# Binding a helical surface of 7,8-dihydroneopterin aldolase with a nanobody

A surface that mixes aromatic, polar and charged groups poses a problem of balance. A binder gains by shielding nonpolar atoms from water, but every polar group it buries along the way needs a new partner. The site considered here, on 7,8-dihydroneopterin aldolase from Ectothiorhodospiraceae, is a largely helical surface of this kind, and the binder is a nanobody of 118 residues. The structures and the effects of each change are inferred from computational prediction, not measured.

Target sequence: MDTVFLREIRLETTIGVTAWERQVRQTLLLDLDLGTDTRPAAESDDIQAAVDYAAVARFVQALAAEGECQLLETLAEHIADELRTQFGLPWVRLRLSKSGILPQCRTVGICIERGEQP

Starting nanobody: EVQLVESGGGLVQPGGSLRLSCAASGYTVSSPSNGWYRQAPGKGREFVAAIPVNGNIRYADSVKGRFTISRDNSKNTVYLQMNSLRAEDTAVYYCAAFILDEEARRYWGQGTQVTVSS

This is the structural model for those sequences.
Amino acid sequence: MDTVFLREIRLETTIGVTAWERQVRQTLLLDLDLGTDTRPAAESDDIQAAVDYAAVARFVQALAAEGECQLLETLAEHIADELRTQFGLPWVRLRLSKSGILPQCRTVGICIERGEQP
Amino acid sequence: EVQLVESGGGLVQPGGSLRLSCAASGYTVSSPSNGWYRQAPGKGREFVAAIPVNGNIRYADSVKGRFTISRDNSKNTVYLQMNSLRAEDTAVYYCAAFILDEEARRYWGQGTQVTVSS
Repeated sequence: MDTVFLREIRLETTIGVTAWERQVRQTLLLDLDLGTDTRPAAESDDIQAAVDYAAVARFVQALAAEGECQLLETLAEHIADELRTQFGLPWVRLRLSKSGILPQCRTVGICIERGEQP
Repeated sequence: EVQLVESGGGLVQPGGSLRLSCAASGYTVSSPSNGWYRQAPGKGREFVAAIPVNGNIRYADSVKGRFTISRDNSKNTVYLQMNSLRAEDTAVYYCAAFILDEEARRYWGQGTQVTVSS
């Protein structure tokens, strides 16, 4: 299946359950795979047939900036649902990562896949 | 300035039909999506339908097959045809647009009441 991808989109959001986490903004990294048939854009060389990845990046950054989710799982579900709805994407996969929060590991995160592969 | 104005709500019997209209002004039709949401008393706002610019329409499962979203770009208006209405469809219906300007934000109308009652 063809995908358009974005890697390491920096999201600024309030995330977590503790009192200190609710009072600060944290940077998360978002990786996206967006399911789409890339052949129509390649055949026409028409930007309107392609996924607008700059718009996607701005959109997910705006979602995160307005968000007040406690859990990565909640934010990830919201991002996936909004991408499928607002961009008409039939399928998305995303990884949402948070660094430096456990002494035992460098990075924690969630990876989810939503929708129907075209 | 972006404005969305809903109309077409009202009282209808179960099994009946209504057509909602959302007249839009202050933006171009190149926005990523237009849609409808609803909110029943004491509940959160829930997704009903969206029509993104790429035409991959999405419906909530609860309305699929009964509701049809459409857009007339020449009138800058979005419609929701609601057929086979049920009591659980009673809600305030909100038109929404997601617009990718510098602010990348969603805009809402004031809402129109739909009541399904015998």

Residues are numbered sequentially along each chain, without an antibody numbering scheme. Each round changes the parent sequence, the best binder so far, and a variant replaces it only if predicted to bind better.

## The binding loops and the target helices

In the starting model, binder S33 in the CDR1 loop and Y37 in the framework hydrogen-bond to target Q86. CDR2 lies against target F87 and G88, while CDR3 covers target A55, F59 and F87 and forms a salt bridge with target E82.

Round 1 changes S to N at position 33, F to Y at position 98 and R to W at position 106. Carrying these, the nanobody is predicted to bind far more weakly than the parent sequence. Beforehand, binder S33 bonds to target Q86, and in CDR3, F98 rests on target F59 and R106 pairs with target E82. Tryptophan cannot keep that charge pair, but the variant has no reliable placement, so the cause is uncertain.

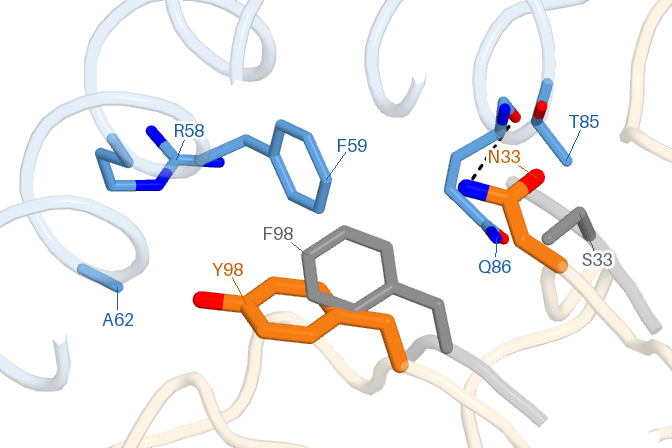
F to Y at position 98 and S to N at position 33 near target F59 and Q86, with old side chains gray, new ones orange and target residues blue. Dashes in these pictures mark polar contacts in a single prediction; the text follows the consensus of the predictions, so the two can differ.

Swap in R to S at position 58, D to E at position 101 and R to K at position 106, and predicted binding ends up weaker in round 2. In CDR2, binder R58 forms a salt bridge with target D81 and hydrogen bonds to target T85 and the D81 backbone; serine only grazes target R84 and T85. Since binder K106 retains the bridge to target E82 and E101 gains a backbone hydrogen bond to target R58, the CDR2 losses are a plausible, though unisolated, cause.

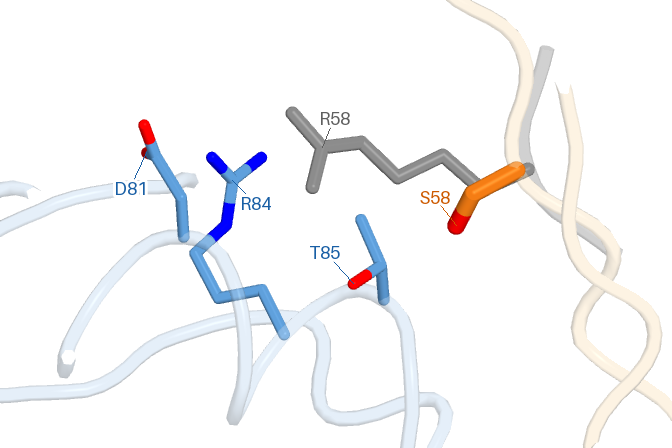
R to S at position 58 beside target D81, R84 and T85.

In round 3, changing F to T at position 98 and A to P at position 104 should make modelled binding much tighter. Binder position 98 trades contact with target F59 for a hydrogen bond to target Q86. Proline settles against target R58, F59 and A62, where alanine made little contact, and may also stiffen CDR3. Both changes are carried forward, their separate contributions unknown.

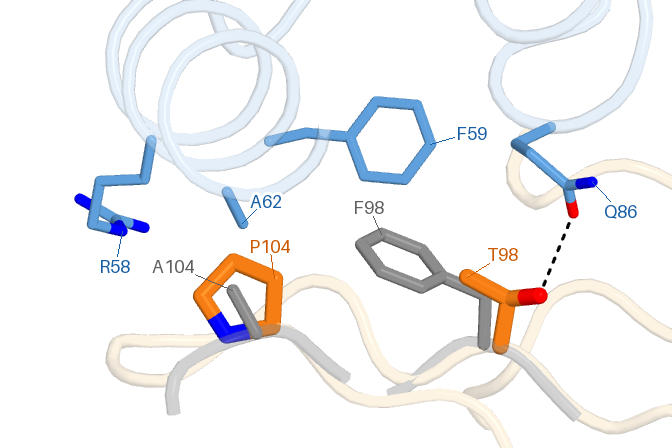
A to P at position 104 and F to T at position 98 with target R58, F59, A62 and Q86.

## The surface around target Q86

Round 4 assesses P to L at position 52 with R to N at position 58; the variant is predicted to bind far less strongly than the parent sequence. Binder P52 lies along target T85 to G88, and binder R58 hydrogen-bonds to target T85. Both CDR2 contacts are altered at once, and no dependable arrangement emerges to show what replaces them.

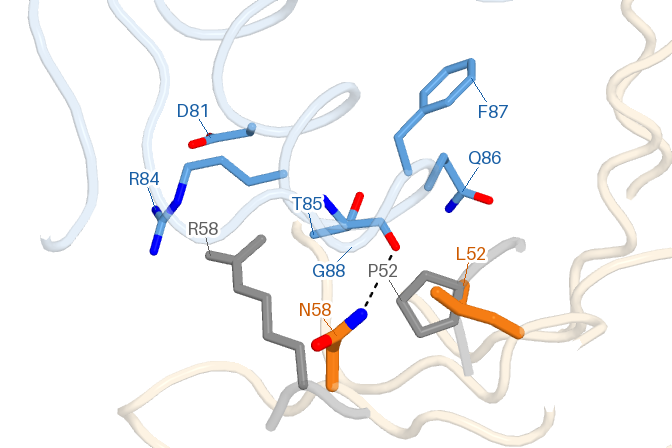
P to L at position 52 and R to N at position 58 near target D81 and R84 to G88.

Carrying S to Y at position 33 and D to E at position 101, the round 5 variant is expected to be a much weaker binder. Tyrosine lies against target T85 and Q86 but lacks serine's hydrogen bond to Q86, and binder Y37 loses its own bond there. Binder E101 preserves the backbone bond to target R58, which suggests that the ring disturbs the polar network.

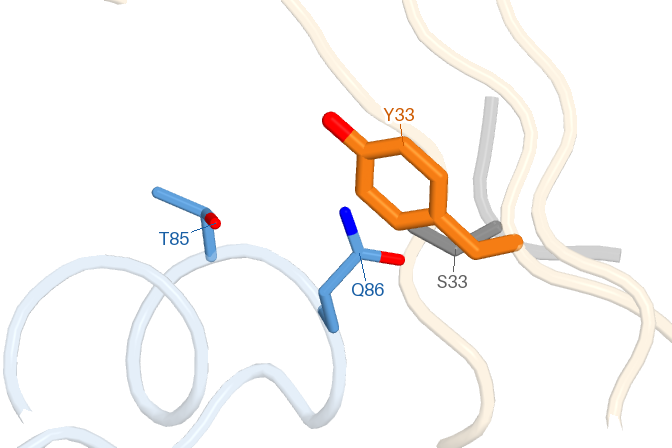
S to Y at position 33 beside target T85 and Q86.

Swap in S to P at position 33, T to A at position 98 and L to V at position 100, and round 6 ends with far weaker predicted binding. The changes remove the binder hydroxyls that bond to target Q86 and shorten the leucine covering target F59, Q86 and F87. Any of these losses could matter, but the complex is too uncertain to tell.

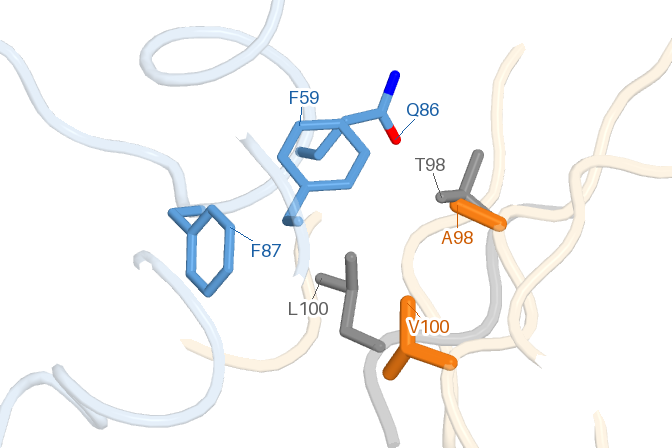
L to V at position 100 and T to A at position 98, laid onto the earlier design's pose, with target F59, Q86 and F87.

In round 7, introducing S to R at position 33 and R to E at position 58 should greatly weaken computed binding. A long cation replaces the small partner of target Q86, and an acid replaces the arginine beside target R84 and T85. Although glutamate might seem to suit target R84, no trustworthy model supports that pairing.

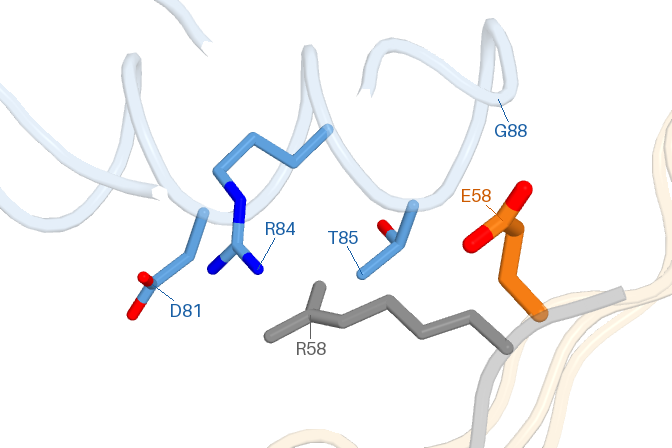
R to E at position 58 near target D81, R84, T85 and G88.

Round 8 examines S to D at position 33 with N to S at position 54; predicted binding falls far below that of the parent sequence. Binder S33 bonds to target Q86, and binder N54 to the backbone of target F87 and G88, whereas neither replacement keeps a lasting contact. The nanobody shifts and its P52 leaves target Q86 to G88, perhaps because those bonds helped hold the earlier orientation.

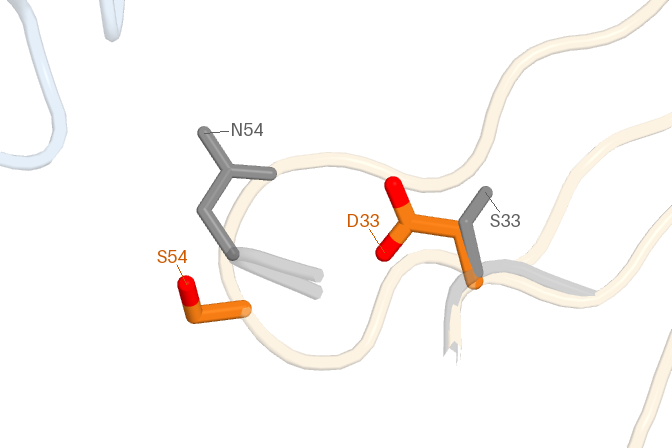
N to S at position 54 and S to D at position 33, with the old binder laid onto the new pose and no target residue close enough to draw.

## CDR3 and target F59

Carrying L to Y at position 100 and R to Y at position 106, the round 9 variant is predicted to bind much more weakly. Binder Y100 bonds to the backbone of target Q86 but gives up leucine's contact with target F59. Binder Y106 reaches target F59 and L63 and replaces the salt bridge to target E82 with a hydrogen bond. CDR2 also loses contacts, so the new aromatic packing apparently fails to repay what it displaces.

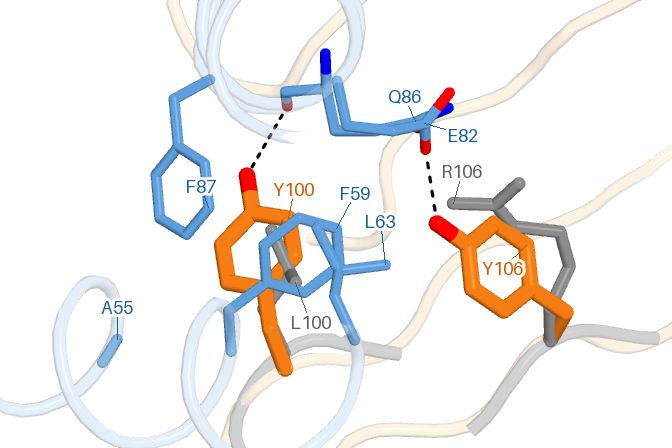
L to Y at position 100 and R to Y at position 106 with target F59, L63, E82, Q86 and F87.

Swap in L to P at position 100 and D to N at position 101 for round 10, and the nanobody ends up far weaker in predicted affinity. Proline still touches target F59 and F87 but not Q86. Binder position 101 loses its backbone bond to target R58, from which binder P104 also withdraws, suggesting an altered CDR3 shape.

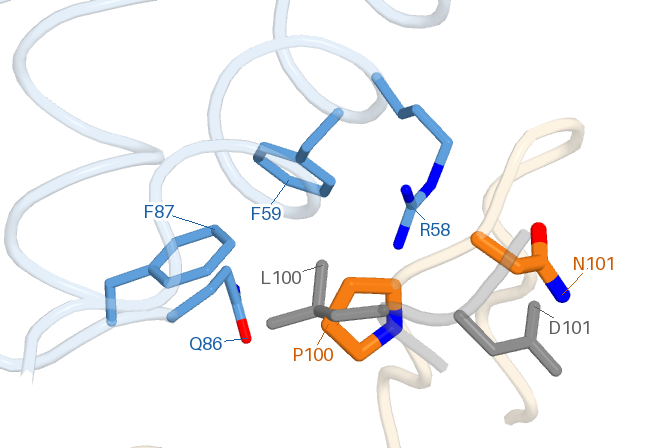
L to P at position 100 and D to N at position 101 with target R58, F59, Q86 and F87.

## CDR1, CDR2 and target F87

Round 11 introduces S to N at position 33, V to T at position 53 and N to V at position 54, which should make modelled binding much weaker. Binder N33 still hydrogen-bonds to target Q86, but T53 loses valine's contacts with target Q86 and F87, and V54 has no amide to bond to the target backbone. Keeping a partner for Q86 seems insufficient when these CDR2 contacts go.

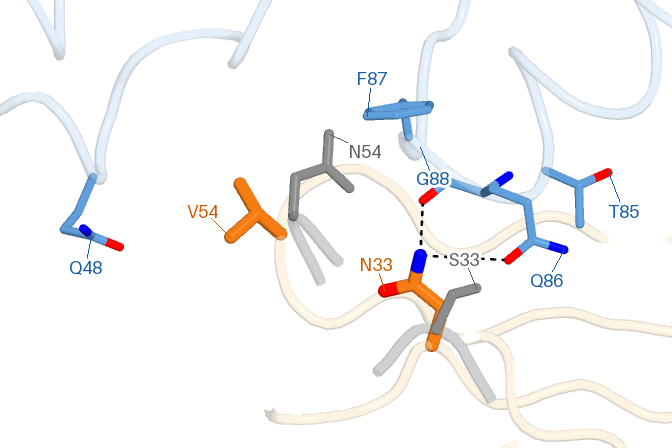
N to V at position 54 and S to N at position 33 near target Q48 and T85 to G88.

Round 12 assesses S to L at position 33, P to L at position 52 and R to N at position 58; the variant is predicted to bind more strongly and becomes the parent sequence. The nanobody repositions. Binder L33 exchanges serine's bond to target Q86 for nonpolar contact with target F59 and F87, and binder L52 also meets F87. Binder N58 bonds to the backbone of target Q86, removing a positive charge from beside target R84, and binder Y37 gains a bond to target E82.

The same CDR2 changes fare badly on the same parent in round 4, so L33 makes the difference in this combination. It probably supports the new orientation by covering the aromatic rings.

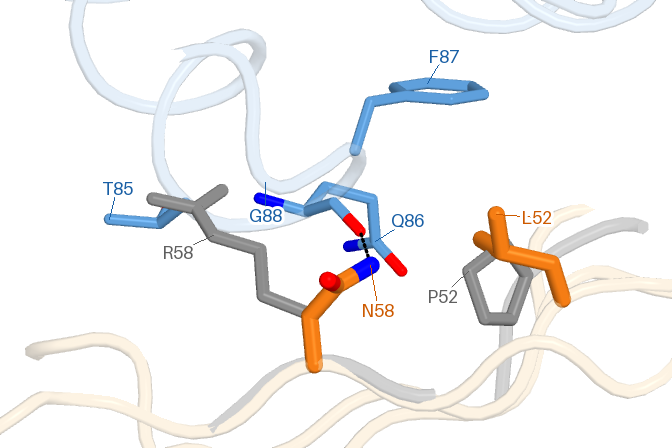
R to N at position 58 and P to L at position 52 beside target T85 to G88, with the old binder laid onto the new pose.

## The charged flank and the helix end

Carrying L to F at position 100, D to I at position 101 and R to G at position 106, the round 13 variant is expected to bind far more weakly. In the parent sequence, L100 now rests on target A55 and R58, the D101 backbone bonds to target R58, and R106 bridges target E66 and E82. Glycine forfeits those salt bridges, though without a reliable complex the loss cannot be apportioned.

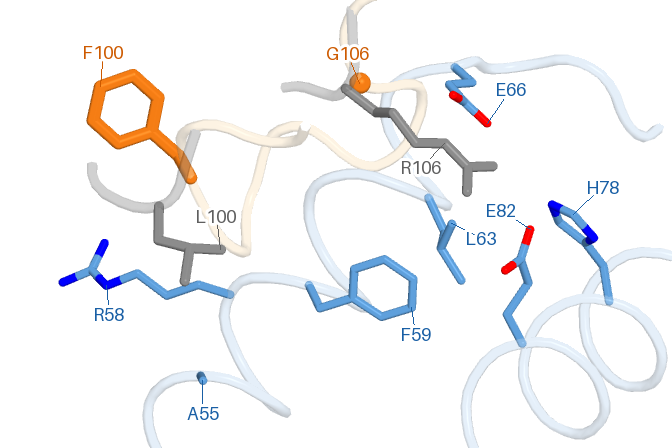
L to F at position 100 and R to G at position 106, laid onto the earlier design's pose, near target A55, R58, E66 and E82.

Swap in L to V at position 52 and N to L at position 58, and predicted binding ends up much weaker in round 14. The shorter valine touches target Q86 instead of F87. Leucine lies against target T85, Q86 and G88 but cannot reproduce asparagine's hydrogen bond, possibly leaving the target backbone without a partner. Binder F47 also loses contact with target Q86.

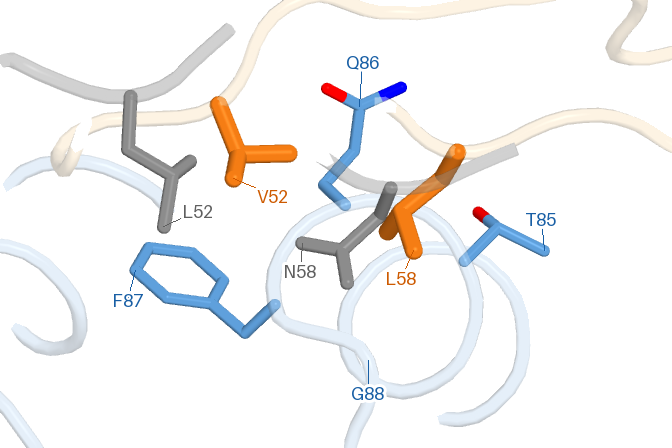
N to L at position 58 and L to V at position 52 beside target T85 to G88.

In round 15, changing D to F at position 101, P to G at position 104 and R to K at position 106 should sharply weaken computed binding. Binder P104 fits against target R58, Q61 and A62, between the backbone bond of binder D101 and the salt bridges of binder R106. Glycine would remove that surface and loosen the loop, but this remains conjecture because the variant cannot be placed with confidence.

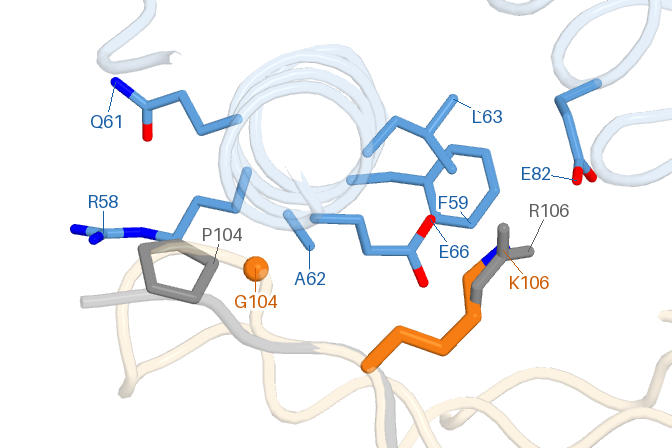
R to K at position 106 and P to G at position 104, laid onto the earlier design's pose, near target R58, Q61, A62, E66 and E82.

Round 16 examines N to D at position 58 with D to R at position 101; the variant is predicted to bind far less strongly than the parent sequence. Aspartate resembles asparagine in shape, but its side chain cannot donate a hydrogen bond, which may explain the lost bond to the target Q86 backbone. Binder R101 only brushes the like-charged target R58, and the backbone bond there disappears.

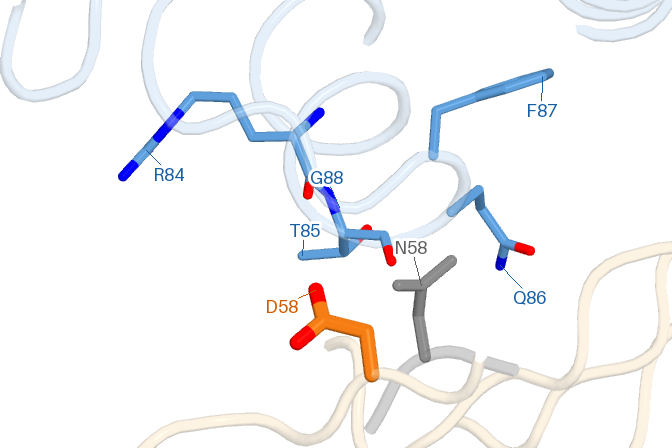
N to D at position 58 beside target R84 to G88.

## The aromatic patch and its rim

Carrying P to A at position 32 and N to Y at position 54, the round 17 variant is predicted to be a stronger binder, and both changes are kept. Neither residue at binder position 32 makes sustained contact with the target. Binder Y54 retains the backbone bond to target Q48 and extends onto target I47 and D52. This added surface is a likely benefit, although an indirect effect of alanine on CDR1 cannot be excluded.

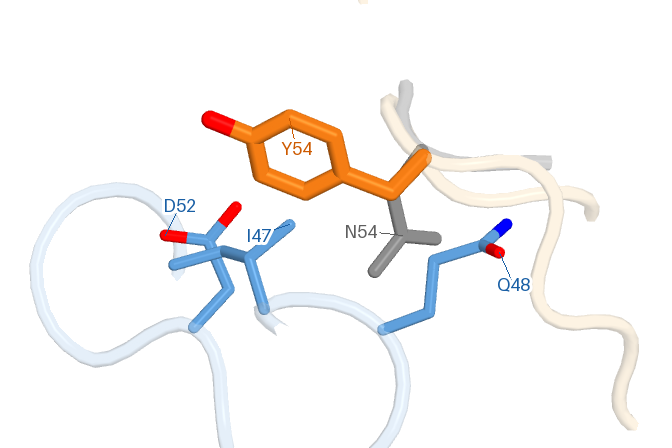
N to Y at position 54 with target I47, Q48 and D52.

Swap in N to Y at position 58 and T to I at position 98, and round 18 gives far weaker predicted binding. Tyrosine spreads over target Q86 to G88 without asparagine's bond to the backbone, while isoleucine keeps contact with target F59 and adds A62. Binder L33 leaves target F59 and F87, and Y37 loses its bond to target E82, so the larger side chains may displace the central contacts.

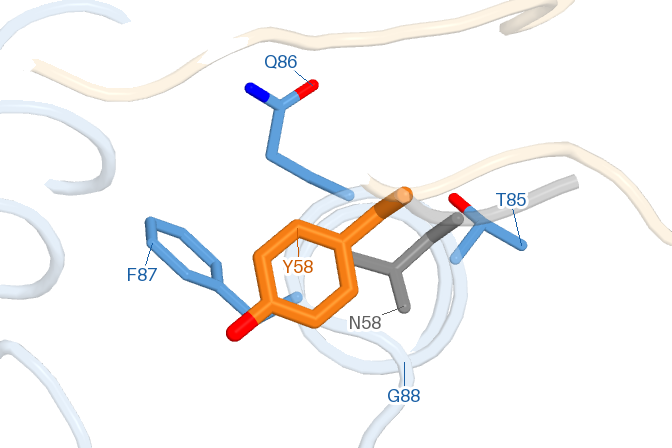
N to Y at position 58 beside target T85 to G88.

In round 19, introducing L to F at position 33 and P to T at position 104 should make modelled binding much weaker. Phenylalanine adds target A55 and Q86 to leucine's partners, F59 and F87, whereas threonine keeps target R58 but loses proline's contacts with Q61 and A62. Either crowding by the ring or a looser CDR3 could be responsible.

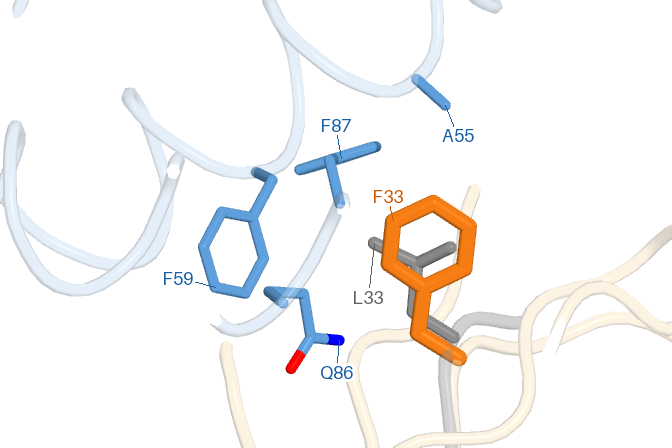
L to F at position 33 with target A55, F59, Q86 and F87.

## The interface as a whole

The best design is that of round 17, which combines the changes of rounds 3, 12 and 17. Its interface is modelled with confidence, and it is predicted to bind far better than the starting nanobody.

Final nanobody: EVQLVESGGGLVQPGGSLRLSCAASGYTVSSALNGWYRQAPGKGREFVAAILVYGNINYADSVKGRFTISRDNSKNTVYLQMNSLRAEDTAVYYCAATILDEEPRRYWGQGTQVTVSS

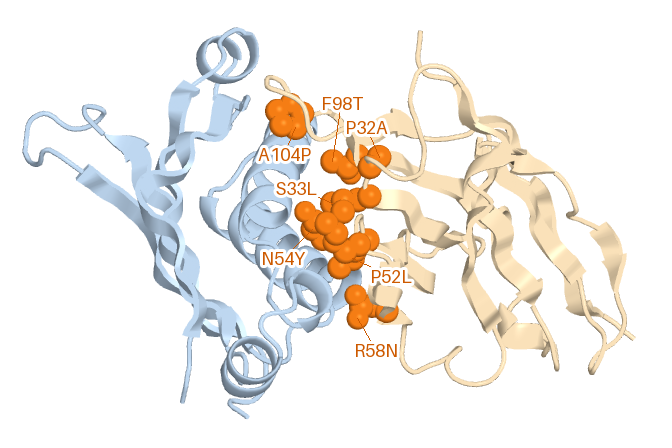
The whole final complex, with the target pale blue, the binder pale orange and side chains that differ from the start as orange spheres.

The predictions favor aliphatic cover for the target's aromatic patch, with binder L33 on F59 and F87 and binder L52 on F87. Beside it they favor neutral hydrogen-bonding groups: binder Y37 for target E82 and Q86, and binder N58 for the Q86 backbone. At the rim, an aromatic residue at binder position 54 reaches target I47 and D52. In CDR3, the preferred set is a compact T98 on target F59, L100 on target A55 and R58, a D101 backbone bonded to target R58, a rigid P104 against target R58, Q61 and A62, and a cationic R106 paired with target E66 and E82.

In this orientation, the predictions disfavor variants that put acidic or bulky hydrophobic residues at binder position 58, an aromatic ring at 33 or 100, or that remove the proline at 104 or the charge at 106. These preferences come from combined changes and depend on context, so positions 33, 52 and 58 in particular are best chosen together.